The target is a phytoene/squalene synthase family protein from Xanthomonadaceae, and the sequence used may be only one domain of it. The binder is a nanobody, with each chain numbered sequentially from its first residue.

Target sequence: MKAAMNAPAAEDPPHQHPAQGQPAPGQPVQGQPVQEQALQDFAGKWRARWPEWSVAEVFVPRAQRGVAVAWAALQQELTDAAWGGTDALPGEAKLGWWMEELQGWRQGRRRHPLGLALQRQDAPWAALAASLPGLRDSRERPGDRGEAFDGLLPLAQACAAIDVSLFDPVPGQLPETAVPAIQSSLLEARLVLQGDAAVPLSVVARAMARPGEGAAVEWSRELLAQWPERFGATVPRRLWTALAHTRLQRGDAARPLSPWTALLAAWRGARN

Starting binder sequence: EVQLVESGGGLVQAGGSLRLSCVASGISDLTFQLAWYRQPPGNERDWVATIRGSTTSYADSVKGRFTVSRDNAKNTLYLQMNSLEPEDTATYYCWDLIFDIWGQGTLVTVSS

Modelled complex:
């Protein structure tokens, strides 16, 4: 086991087939037990941060659970890079690395352990890569609600398309609410990671102009008011969006839900 | 298993120099995204420098004094620290940004 100190960060996290005989031409052979263990460590990092997912996961078809966790872990790596820590430059470097990695997946190249679960999935990874400059730039405080949502639009669009590619083998037209649902859950995650810095300037200004519970509470209320009725196009997305919604309603989004509350939220997401 | 081991710390007079090393073992291409952090006594970890491929970035407090470099043949990341100040006193850590792996740290003490 590596002897290491945890990175200081707002929420700090974190720690999920050998693919015999299937490397891209000219690539080194992959699928070693070390790479599989590293994949499981990233899956474990996700599960450790969100223990309510062990409850919600029962609603995910068993064959999809590994890919769902790997996809969630990837999203966490990207948003932690953008919104975590006190210094922007390490996260910008990490996002730059992921842009290259995701572009490489289409060309049969894979360097990250999460790629063991994700690279071979027929999903628009290049669109995700293209969305990362906007995610990087979103670290700066938005001016108003419109900017907060619009700044995450390309990422949300890529995530919606990837969700369908991974979990809906007969894709139809995306529900009108699929992208807004992802934007809402991303803004919840941002509030968790950045706290008051995530709150748009217009909301801060209104909160300062009148007595109240504070700008973050006002922003949470606005997010809940804008939250779409449909939580996503795919089961894993709807489960996560329902959990995020419930955390935000509770007024302490950084703290995981109790098992009972998580079960009710996940049931709602599964049926949504 | 990927491990990071820092070395080269010690006691140095203000104005002096030290070179820290971070040797990576069990390495894949993922080690190209390495960073130096430091933790002053009783304080939180602060970012110092990052190397991504051939591109380097530095915290404002160390720009012009510290230089990060890499020897790929030895799987080693270096931090050259010049014009050291007592405020640079800290335990210095190497971090693999991609694998989220930290070394054990090496102590640097800068005396007046």
């Amino acid at each position: 086991m590596k002897a290491a100190m945890n990175a200081p960060a707002a929420e700090d996290p974190p720690h999920q087939h050998p693919a015999q005989g299937q490397p891209a031409p000219g690539q080194p052979v992959q699928g070693q037990p070390v790479q599989e263990q590293a994949l499981q460590d990233f899956a474990g990092k996700w599960r450790a941060r969100w223990p309510e997912w062990s409850v919600a996961e029962v609603f995910v078809p068993r064959a999809q659970r590994g890919v769902a966790v790997a996809w969630a872990a990837l999203q966490q790596e990207l948003t932690d890079a953008a919104w975590g820590g006190t210094d922007a430059l390490p996260g910008e470097a990490k996002l730059g690395w992921w842009m290259e990695e995701l572009q490489g997946w289409r060309q049969g190249r894979r360097r990250h352990p999460l790629g063991l679960a994700l690279q071979r999935q027929d999903a628009p990874w290049a669109a995700l890569a293209a969305s990362l400059p906007g995610l990087r730039d979103s670290r700066e405080r938005p001016g108003d609600r419109g900017e907060a949502f619009d700044g995450l639009l390309p990422l949300a669009q890529a995530c919606a398309a990837i969700d369908v590619s991974l979990f809906d083998p007969v894709p139809g037209q995306l529900p009108e609410t699929a992208v807004p649902a992802i934007q809402s859950s991303l803004l919840e995650a941002r509030l968790v990671l950045q706290g008051d810095a995530a709150v748009p300037l217009s909301v801060v200004a209104r909160a300062m102009a009148r007595p109240g519970e504070g700008a973050a509470v006002e922003w949470s209320r606005e997010l809940l008011a804008q939250w779409p009725e449909r939580f996503g196009a795919t089961v894993p997305r709807r489960l996560w969006t329902a959990l995020a919604h419930t955390r935000l309603q509770r007024g302490d989004a950084a703290r995981p839900l109790s098992p009972w509350t998580a079960l009710l939220a996940a049931w709602r997401g599964a049926r949504n | 298993e990927v491990q990071l081991v820092e070395s080269g710390g010690g006691l140095v007079q203000a104005g002096g120099s030290l070179r820290l090393s971070c040797v990576a073992s069990g390495i894949s291409d993922l080690t190209f995204q390495l960073a130096w952090y430091r933790q002053p006594p009783g304080n939180e970890r602060d970012w110092v420098a990052t190397i991504r491929g051939s591109t380097t970035s530095y915290a404002d407090s160390v720009k012009g004094r510290f230089t990060v470099s890499r020897d790929n043949a030895k799987n080693t990341l270096y931090l050259q620290m010049n014009s050291l100040e007592p405020e640079d006193t800290a335990t210095y850590y190497c971090w693999d940004l991609i694998f989220d792996i930290w070394g054990q740290g090496t102590l640097v003490t800068v005396s007046s």

Everything reported here is computed, not measured: the structures are predicted, and each outcome rests on a model's score of the interface, not on a binding assay.

The first round made three mutations together: R to F at position 52, G to R at position 53 and I to P at position 98. The binder carrying them was predicted to bind the target far more strongly than the starting sequence. In the start, R52 in CDR2 formed a salt bridge with the target's E100 and hydrogen-bonded to the backbone of G96. Afterwards R53, where a glycine had made no steady contact, held the salt bridge with E100, while F52 lay against G96, W97 and E100. In CDR3, I98 had touched K94, W97 and H112; P98 kept W97 and added a hydrogen bond from its own backbone to H112. The binder also shifted, bringing F99 onto W97. The site probably still rewarded a positive charge facing E100, now supplied from position 53, but the three effects cannot be separated. All three mutations were carried forward.

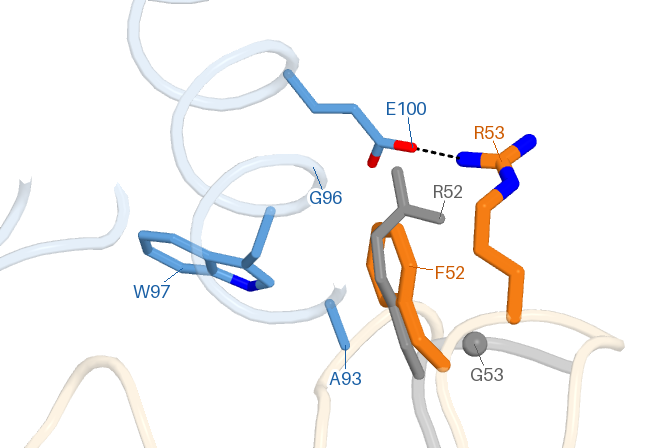
R to F at position 52 and G to R at position 53, with target residues A93, G96, W97 and E100; the old side chains are gray, the new ones orange and the target's residues blue. Here and below, any dashes link polar atoms that lie close in one sampled model; the text counts only contacts that most of the models share.

The second round changed P to Y at position 98. The predicted effect on affinity was strongly detrimental. P98 had rested on the target's W97 and hydrogen-bonded through its backbone to H112. With Y98 the model no longer settled on a reliable placement, so no replacement contacts can be described. Tyrosine is much bulkier than proline, and its size may not have suited this spot. P98 stayed.

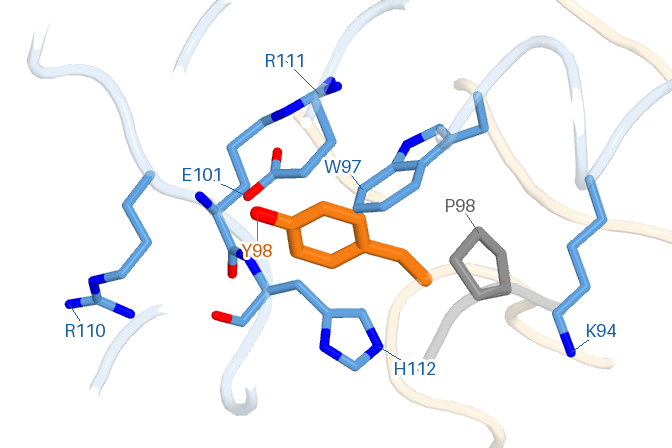
P to Y at position 98, laid onto the earlier design's pose, with target residues K94, W97, E101, R110, R111 and H112.

The third round changed L to I at position 97, next door in CDR3. The predicted outcome was a loss of affinity, plain but not drastic. L97 had packed against the target's P90; I97 lay against K94 instead, and the whole binder shifted. Both side chains are nonpolar and similar in size, so general chemistry offers no firm reason for the drop, and the exchange of one neighbor for another does not settle it. The parent sequence kept L97.

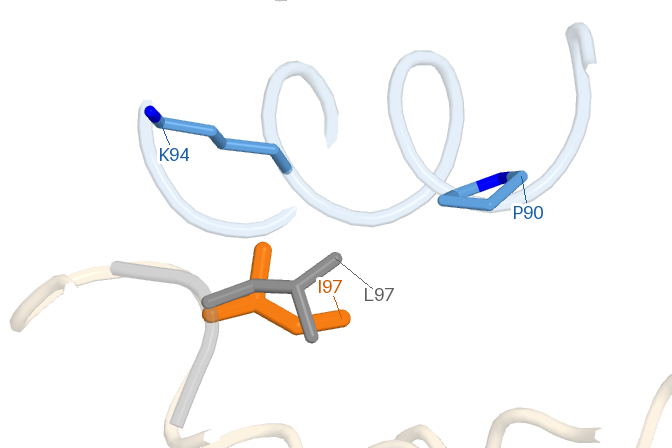
L to I at position 97, with the old binder laid onto the new pose and target residues P90 and K94.

The fourth round combined F to I at position 52, R to T at position 53 and L to Q at position 97. The predicted effect on the binder's hold was a much looser one. The parent had F52 against G96, W97 and E100, R53 in its salt bridge with E100, and L97 on P90. None of the replacements had a dependable position in the model. Threonine carries no charge, so losing the attraction to E100 probably hurt, but the round cannot divide the blame among its mutations. None was kept.

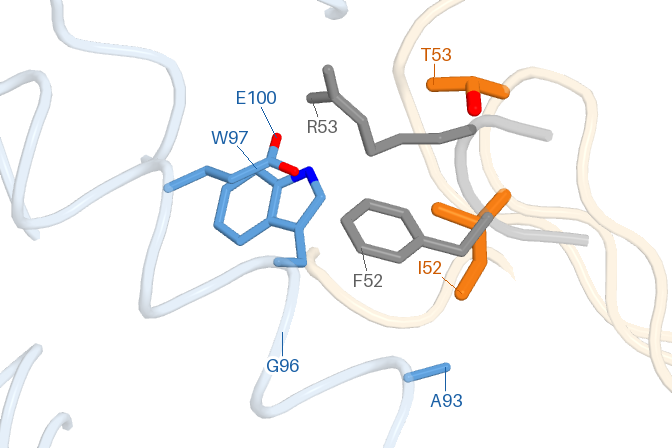
F to I at position 52 and R to T at position 53, with target residues A93, G96, W97 and E100.

The fifth round brought together Q to W at position 33, F to H at position 99 and D to S at position 100. The prediction put this variant far behind the parent sequence. Q33 in CDR1 had been touching the target's A93, F99 had packed on W97 and P113, and D100 had rested on F42 while forming a salt bridge with K45. The modeled interface became unreliable, leaving the new side chains without interpretable contacts. Serine cannot supply the negative charge that D100 offered K45, which may be part of the reason. The parent sequence stood unchanged.

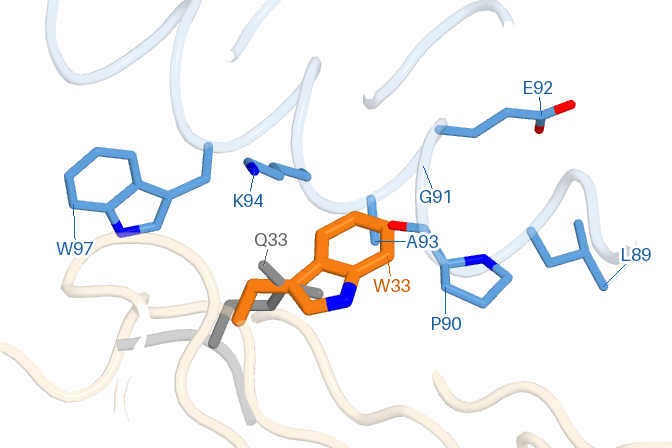
Q to W at position 33, laid onto the earlier design's pose, with target residues L89, P90, G91, E92, A93, K94 and W97.

The sixth round paired D to N at position 29 with D to N at position 100. The resulting complex was predicted to be much looser than the parent's. D29 in CDR1 had only grazed the target's R111, whereas D100 had both its contact with F42 and its salt bridge with K45. Asparagine is close to aspartate in size but neutral, so lost charge pairing is a reasonable suspicion, especially at position 100. Since both positions changed and the binder could not be placed reliably, this remains an inference. Both aspartates were retained.

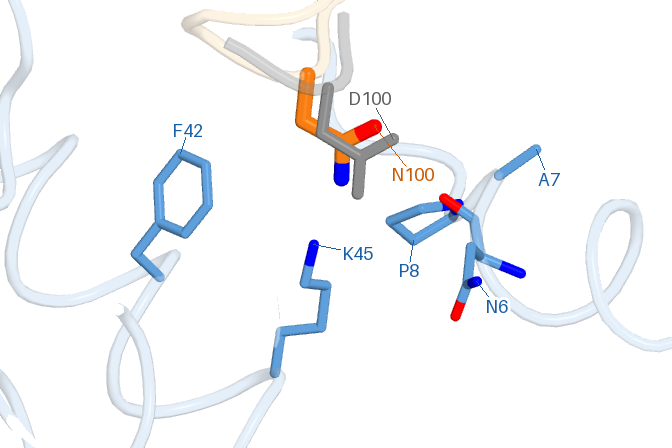
D to N at position 100, laid onto the earlier design's pose, with target residues N6, A7, P8, F42 and K45.

The seventh round joined P to Y at position 98 with I to K at position 101. The binder so edited was predicted to bind the target far less strongly. P98 again gave up its place against W97 and its backbone hydrogen bond to H112; I101 had had no steady contact to lose. Tyrosine at 98 had already done similar damage alone, so its bulk could account for this result too, and the lysine's own effect stays unknown. Neither mutation was carried forward.

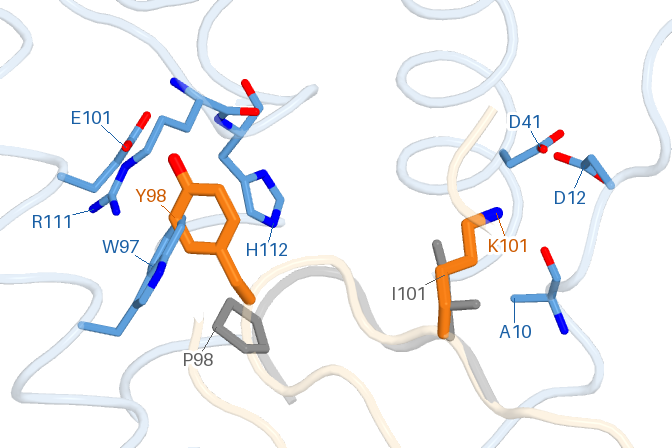
P to Y at position 98 and I to K at position 101, laid onto the earlier design's pose, with target residues A10, D12, D41, W97, E101, R111 and H112.

The eighth round changed Q to I at position 33 and F to S at position 52. The predicted effect on affinity was beneficial, by a plain margin. I33 kept the contact with A93 and added one with W97. S52 made no steady contact, giving up those F52 had held with G96, W97 and E100. The binder shifted, and R53 came close to the target's R111, an unfavorable pairing of like charges. A nonpolar side chain probably suits the surface of A93 and W97 better than glutamine's polar one, though the contribution of S52 was not isolated. Both mutations joined the parent sequence.

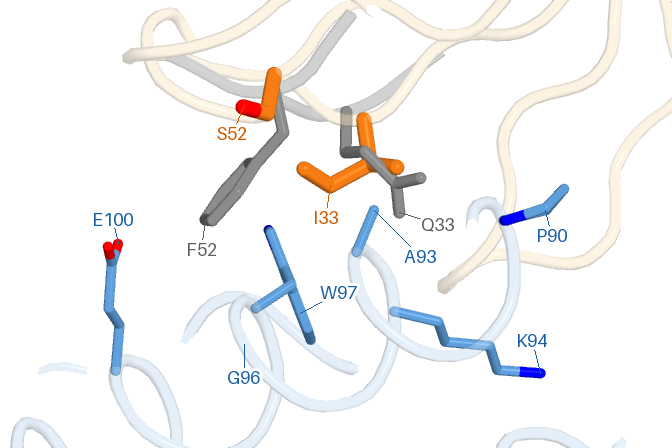
Q to I at position 33 and F to S at position 52, with target residues P90, A93, K94, G96, W97 and E100.

The ninth round made L to R at position 97 and P to D at position 98. The predicted outcome was a large loss of affinity. In the new parent, L97 touched both P90 and K94, while P98 still had W97 and the backbone hydrogen bond to H112. Neither replacement could be placed with any assurance. Arginine would bring a positive charge toward the target's K94, which likely repels it, but the aspartate changed at the same time and may have been as harmful. L97 and P98 remained.

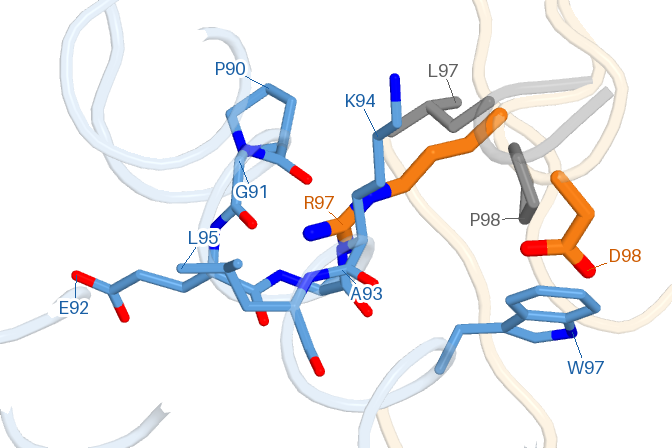
L to R at position 97 and P to D at position 98, laid onto the earlier design's pose, with target residues P90, G91, E92, A93, K94, L95 and W97.

The tenth round returned to L to I at position 97, now in the improved parent. The predicted hold on the target was neither tighter nor looser. I97 kept K94 but lost P90, and in the shifted pose F99 gained a contact with R111. That gain may have offset the loss. The same mutation had cost affinity in the earlier parent, so its effect depends on the surrounding sequence. Leucine was kept.

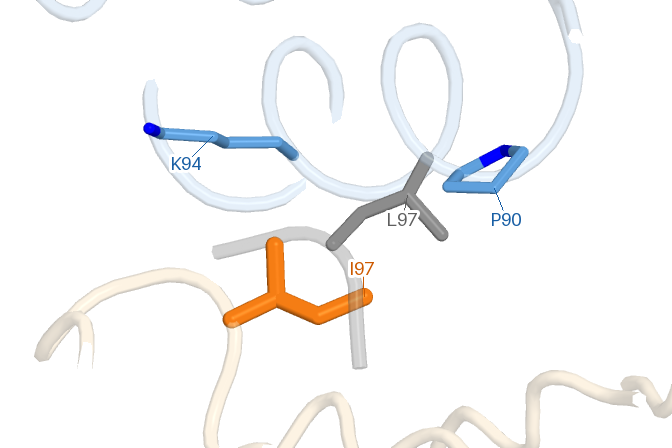
L to I at position 97, with target residues P90 and K94.

The eleventh round combined L to A at position 30, S to N at position 57 and F to L at position 99. The prediction placed it level with the parent sequence. A30 picked up a contact with the target's R111, and N57 packed on L89, which S57 had barely reached. L99 kept P113 but lost W97 and H112, and R53 moved away from R111. Leucine is still nonpolar, which may be why the change at 99 was tolerated, though gains elsewhere could have masked a cost. None of the three was adopted.

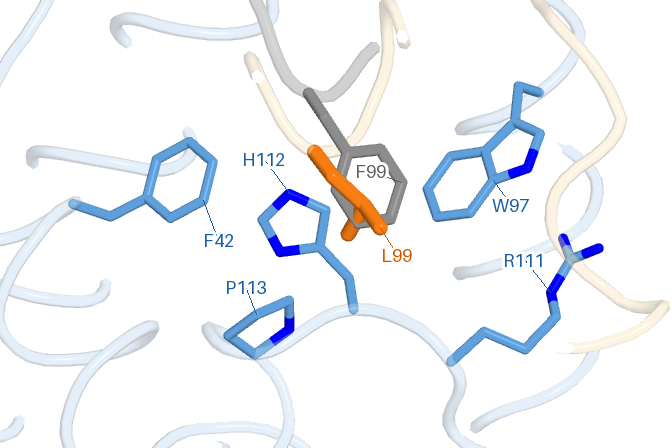
F to L at position 99, with target residues F42, W97, R111, H112 and P113.

The twelfth round tested S to N at position 57 alone. The complex was predicted to be no different in strength from the parent's. N57 again packed on L89, and the binder shifted slightly in its pose or orientation without any predicted benefit. Asparagine's larger side chain can reach further, but a polar group against a leucine probably offers little. S57 stayed.

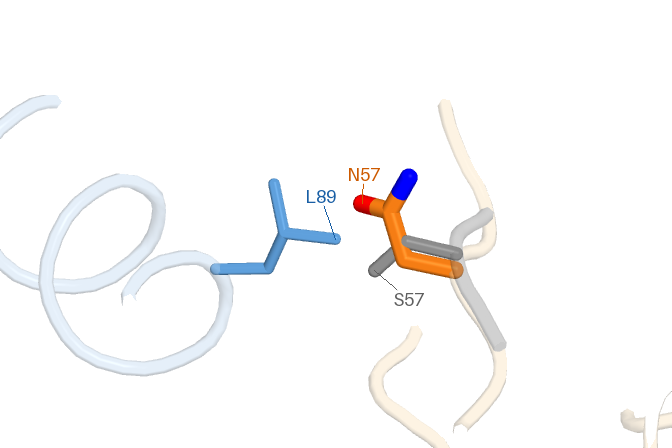
S to N at position 57, with target residue L89.

The thirteenth round put L to I at position 97 together with F to L at position 99. This binder was predicted to bind the target just as strongly as the parent. I97 held K94 without P90, and L99 held P113 without W97 or H112. L30 gained R111, while I33 lost A93. Both new side chains remained nonpolar, which probably helped the loop tolerate them, but the contacts do not explain the even balance fully. Neither was carried forward.

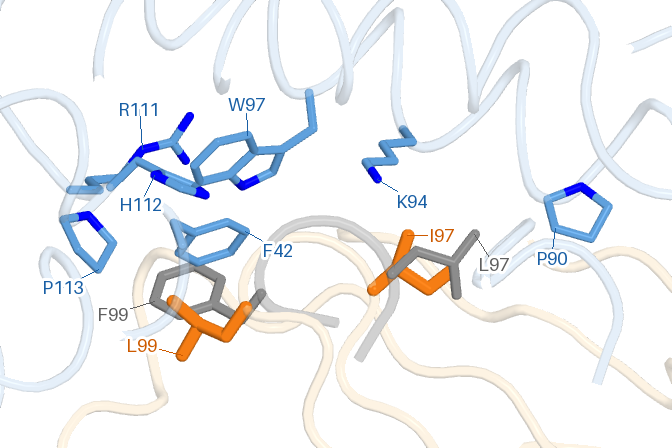
L to I at position 97 and F to L at position 99, with target residues F42, P90, K94, W97, R111, H112 and P113.

The fourteenth round changed T to L at position 50 in CDR2. No effect on affinity was predicted. T50 had only brushed P90 and A93; L50 packed on both, and R53 no longer sat close to R111. Both changes look favorable on paper, yet no gain followed, and the contacts do not say why. T50 was retained.

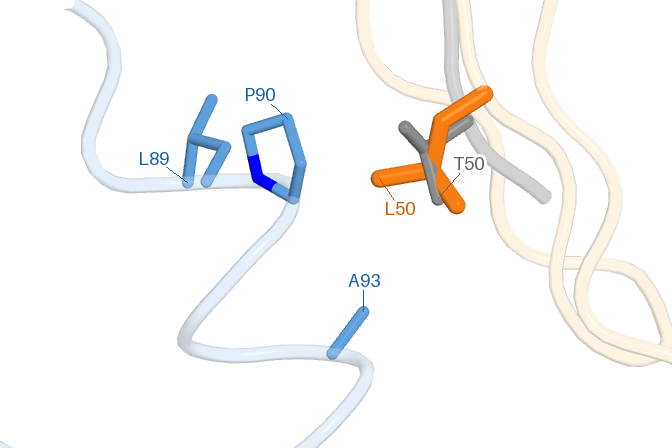
T to L at position 50, with target residues L89, P90 and A93.

The fifteenth round combined S to N at position 57, P to D at position 98 and F to L at position 99. The predicted outcome was a large loss of affinity, with no trustworthy placement at the interface. N57 had been neutral alone, and N57 with L99 had been tolerated alongside A30. Suspicion therefore falls on D98, whose charged side chain probably suits the neighborhood of W97 poorly. The parent sequence kept all three of its residues.

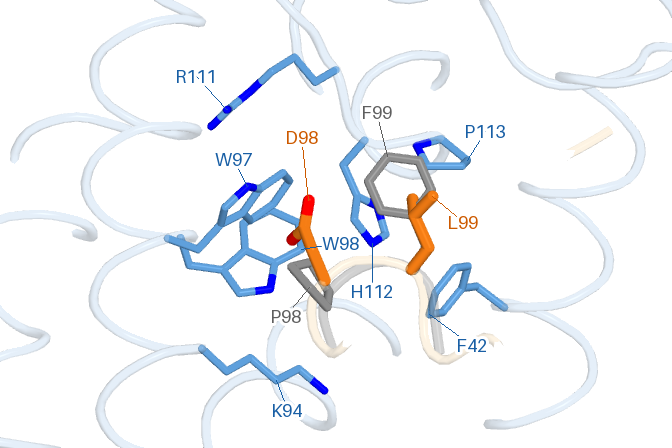
P to D at position 98 and F to L at position 99, laid onto the earlier design's pose, with target residues F42, K94, W97, W98, R111, H112 and P113.

The sixteenth round made S to I at position 28 and T to N at position 31, both in CDR1. The predicted hold was neither tighter nor looser. I28 made no steady contact, as S28 had made none. N31 formed a hydrogen bond from its backbone to W97, which T31 had barely reached. Elsewhere, E1 gained V34, F99 gained R111, and R53 moved off R111. These apparent gains did not add up to a predicted improvement, for reasons the contacts leave open. Neither mutation was kept.

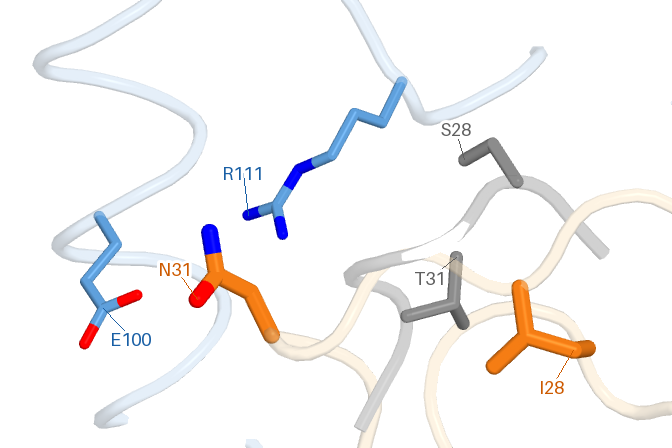
S to I at position 28 and T to N at position 31, with the old binder laid onto the new pose and target residues E100 and R111.

The seventeenth round changed I to A at position 33. The prediction put it ahead of the parent sequence by a plain margin. A33 still touched A93 and W97, while the shifted binder brought T31 onto W97 and F32 onto E100. Alanine is smaller than isoleucine, which may have let its neighbors approach more closely. The mutation was carried forward.

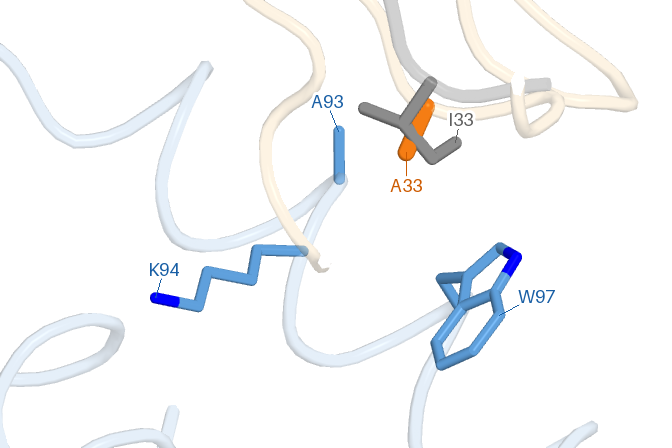
I to A at position 33, with target residues A93, K94 and W97.

That last variant was the overall best, predicted to be far stronger than the start. It differs from the starting sequence by A33, S52, R53 and P98.

Final binder sequence: EVQLVESGGGLVQAGGSLRLSCVASGISDLTFALAWYRQPPGNERDWVATISRSTTSYADSVKGRFTVSRDNAKNTLYLQMNSLEPEDTATYYCWDLPFDIWGQGTLVTVSS

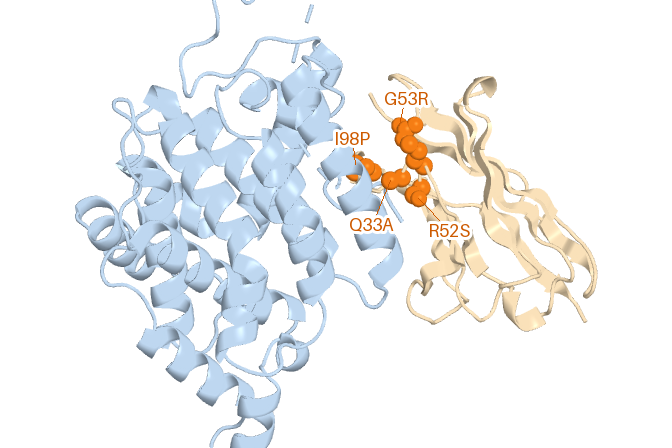
The whole final complex, with the target pale blue, the binder pale orange and the side chains that differ from the start shown as orange spheres.

What the predictions favor for this target is a largely nonpolar contact surface around W97, framed by charges that match its own. At position 33, a small nonpolar side chain did best against A93 and W97: alanine improved on isoleucine in a clean comparison, while tryptophan appeared only in a failed combination. Position 98 favored proline; tyrosine alone was strongly unfavorable, and aspartate appeared only in combinations that fared badly.

Position 97 favored a nonpolar residue facing P90 and K94. Leucine was the safer choice, since isoleucine was harmful in one parent and neutral in another, and the combinations with glutamine or arginine failed. At position 99, phenylalanine reached W97, H112 and P113; leucine was tolerated in some combinations, while histidine was seen only in a failed one.

Two charges merit protection: a positive one at 53 for E100, and a negative one at 100 for K45. Every combination that removed either was predicted to be much weaker, though neither loss was tested alone. R53 also lies near the target's R111, a possible drawback. Position 52 needed no direct contact in the best design, and W47, never varied, lay against D87, L89 and P90. Extra contacts from positions 50 and 57 brought no predicted gain, a caution against treating more contact as better binding.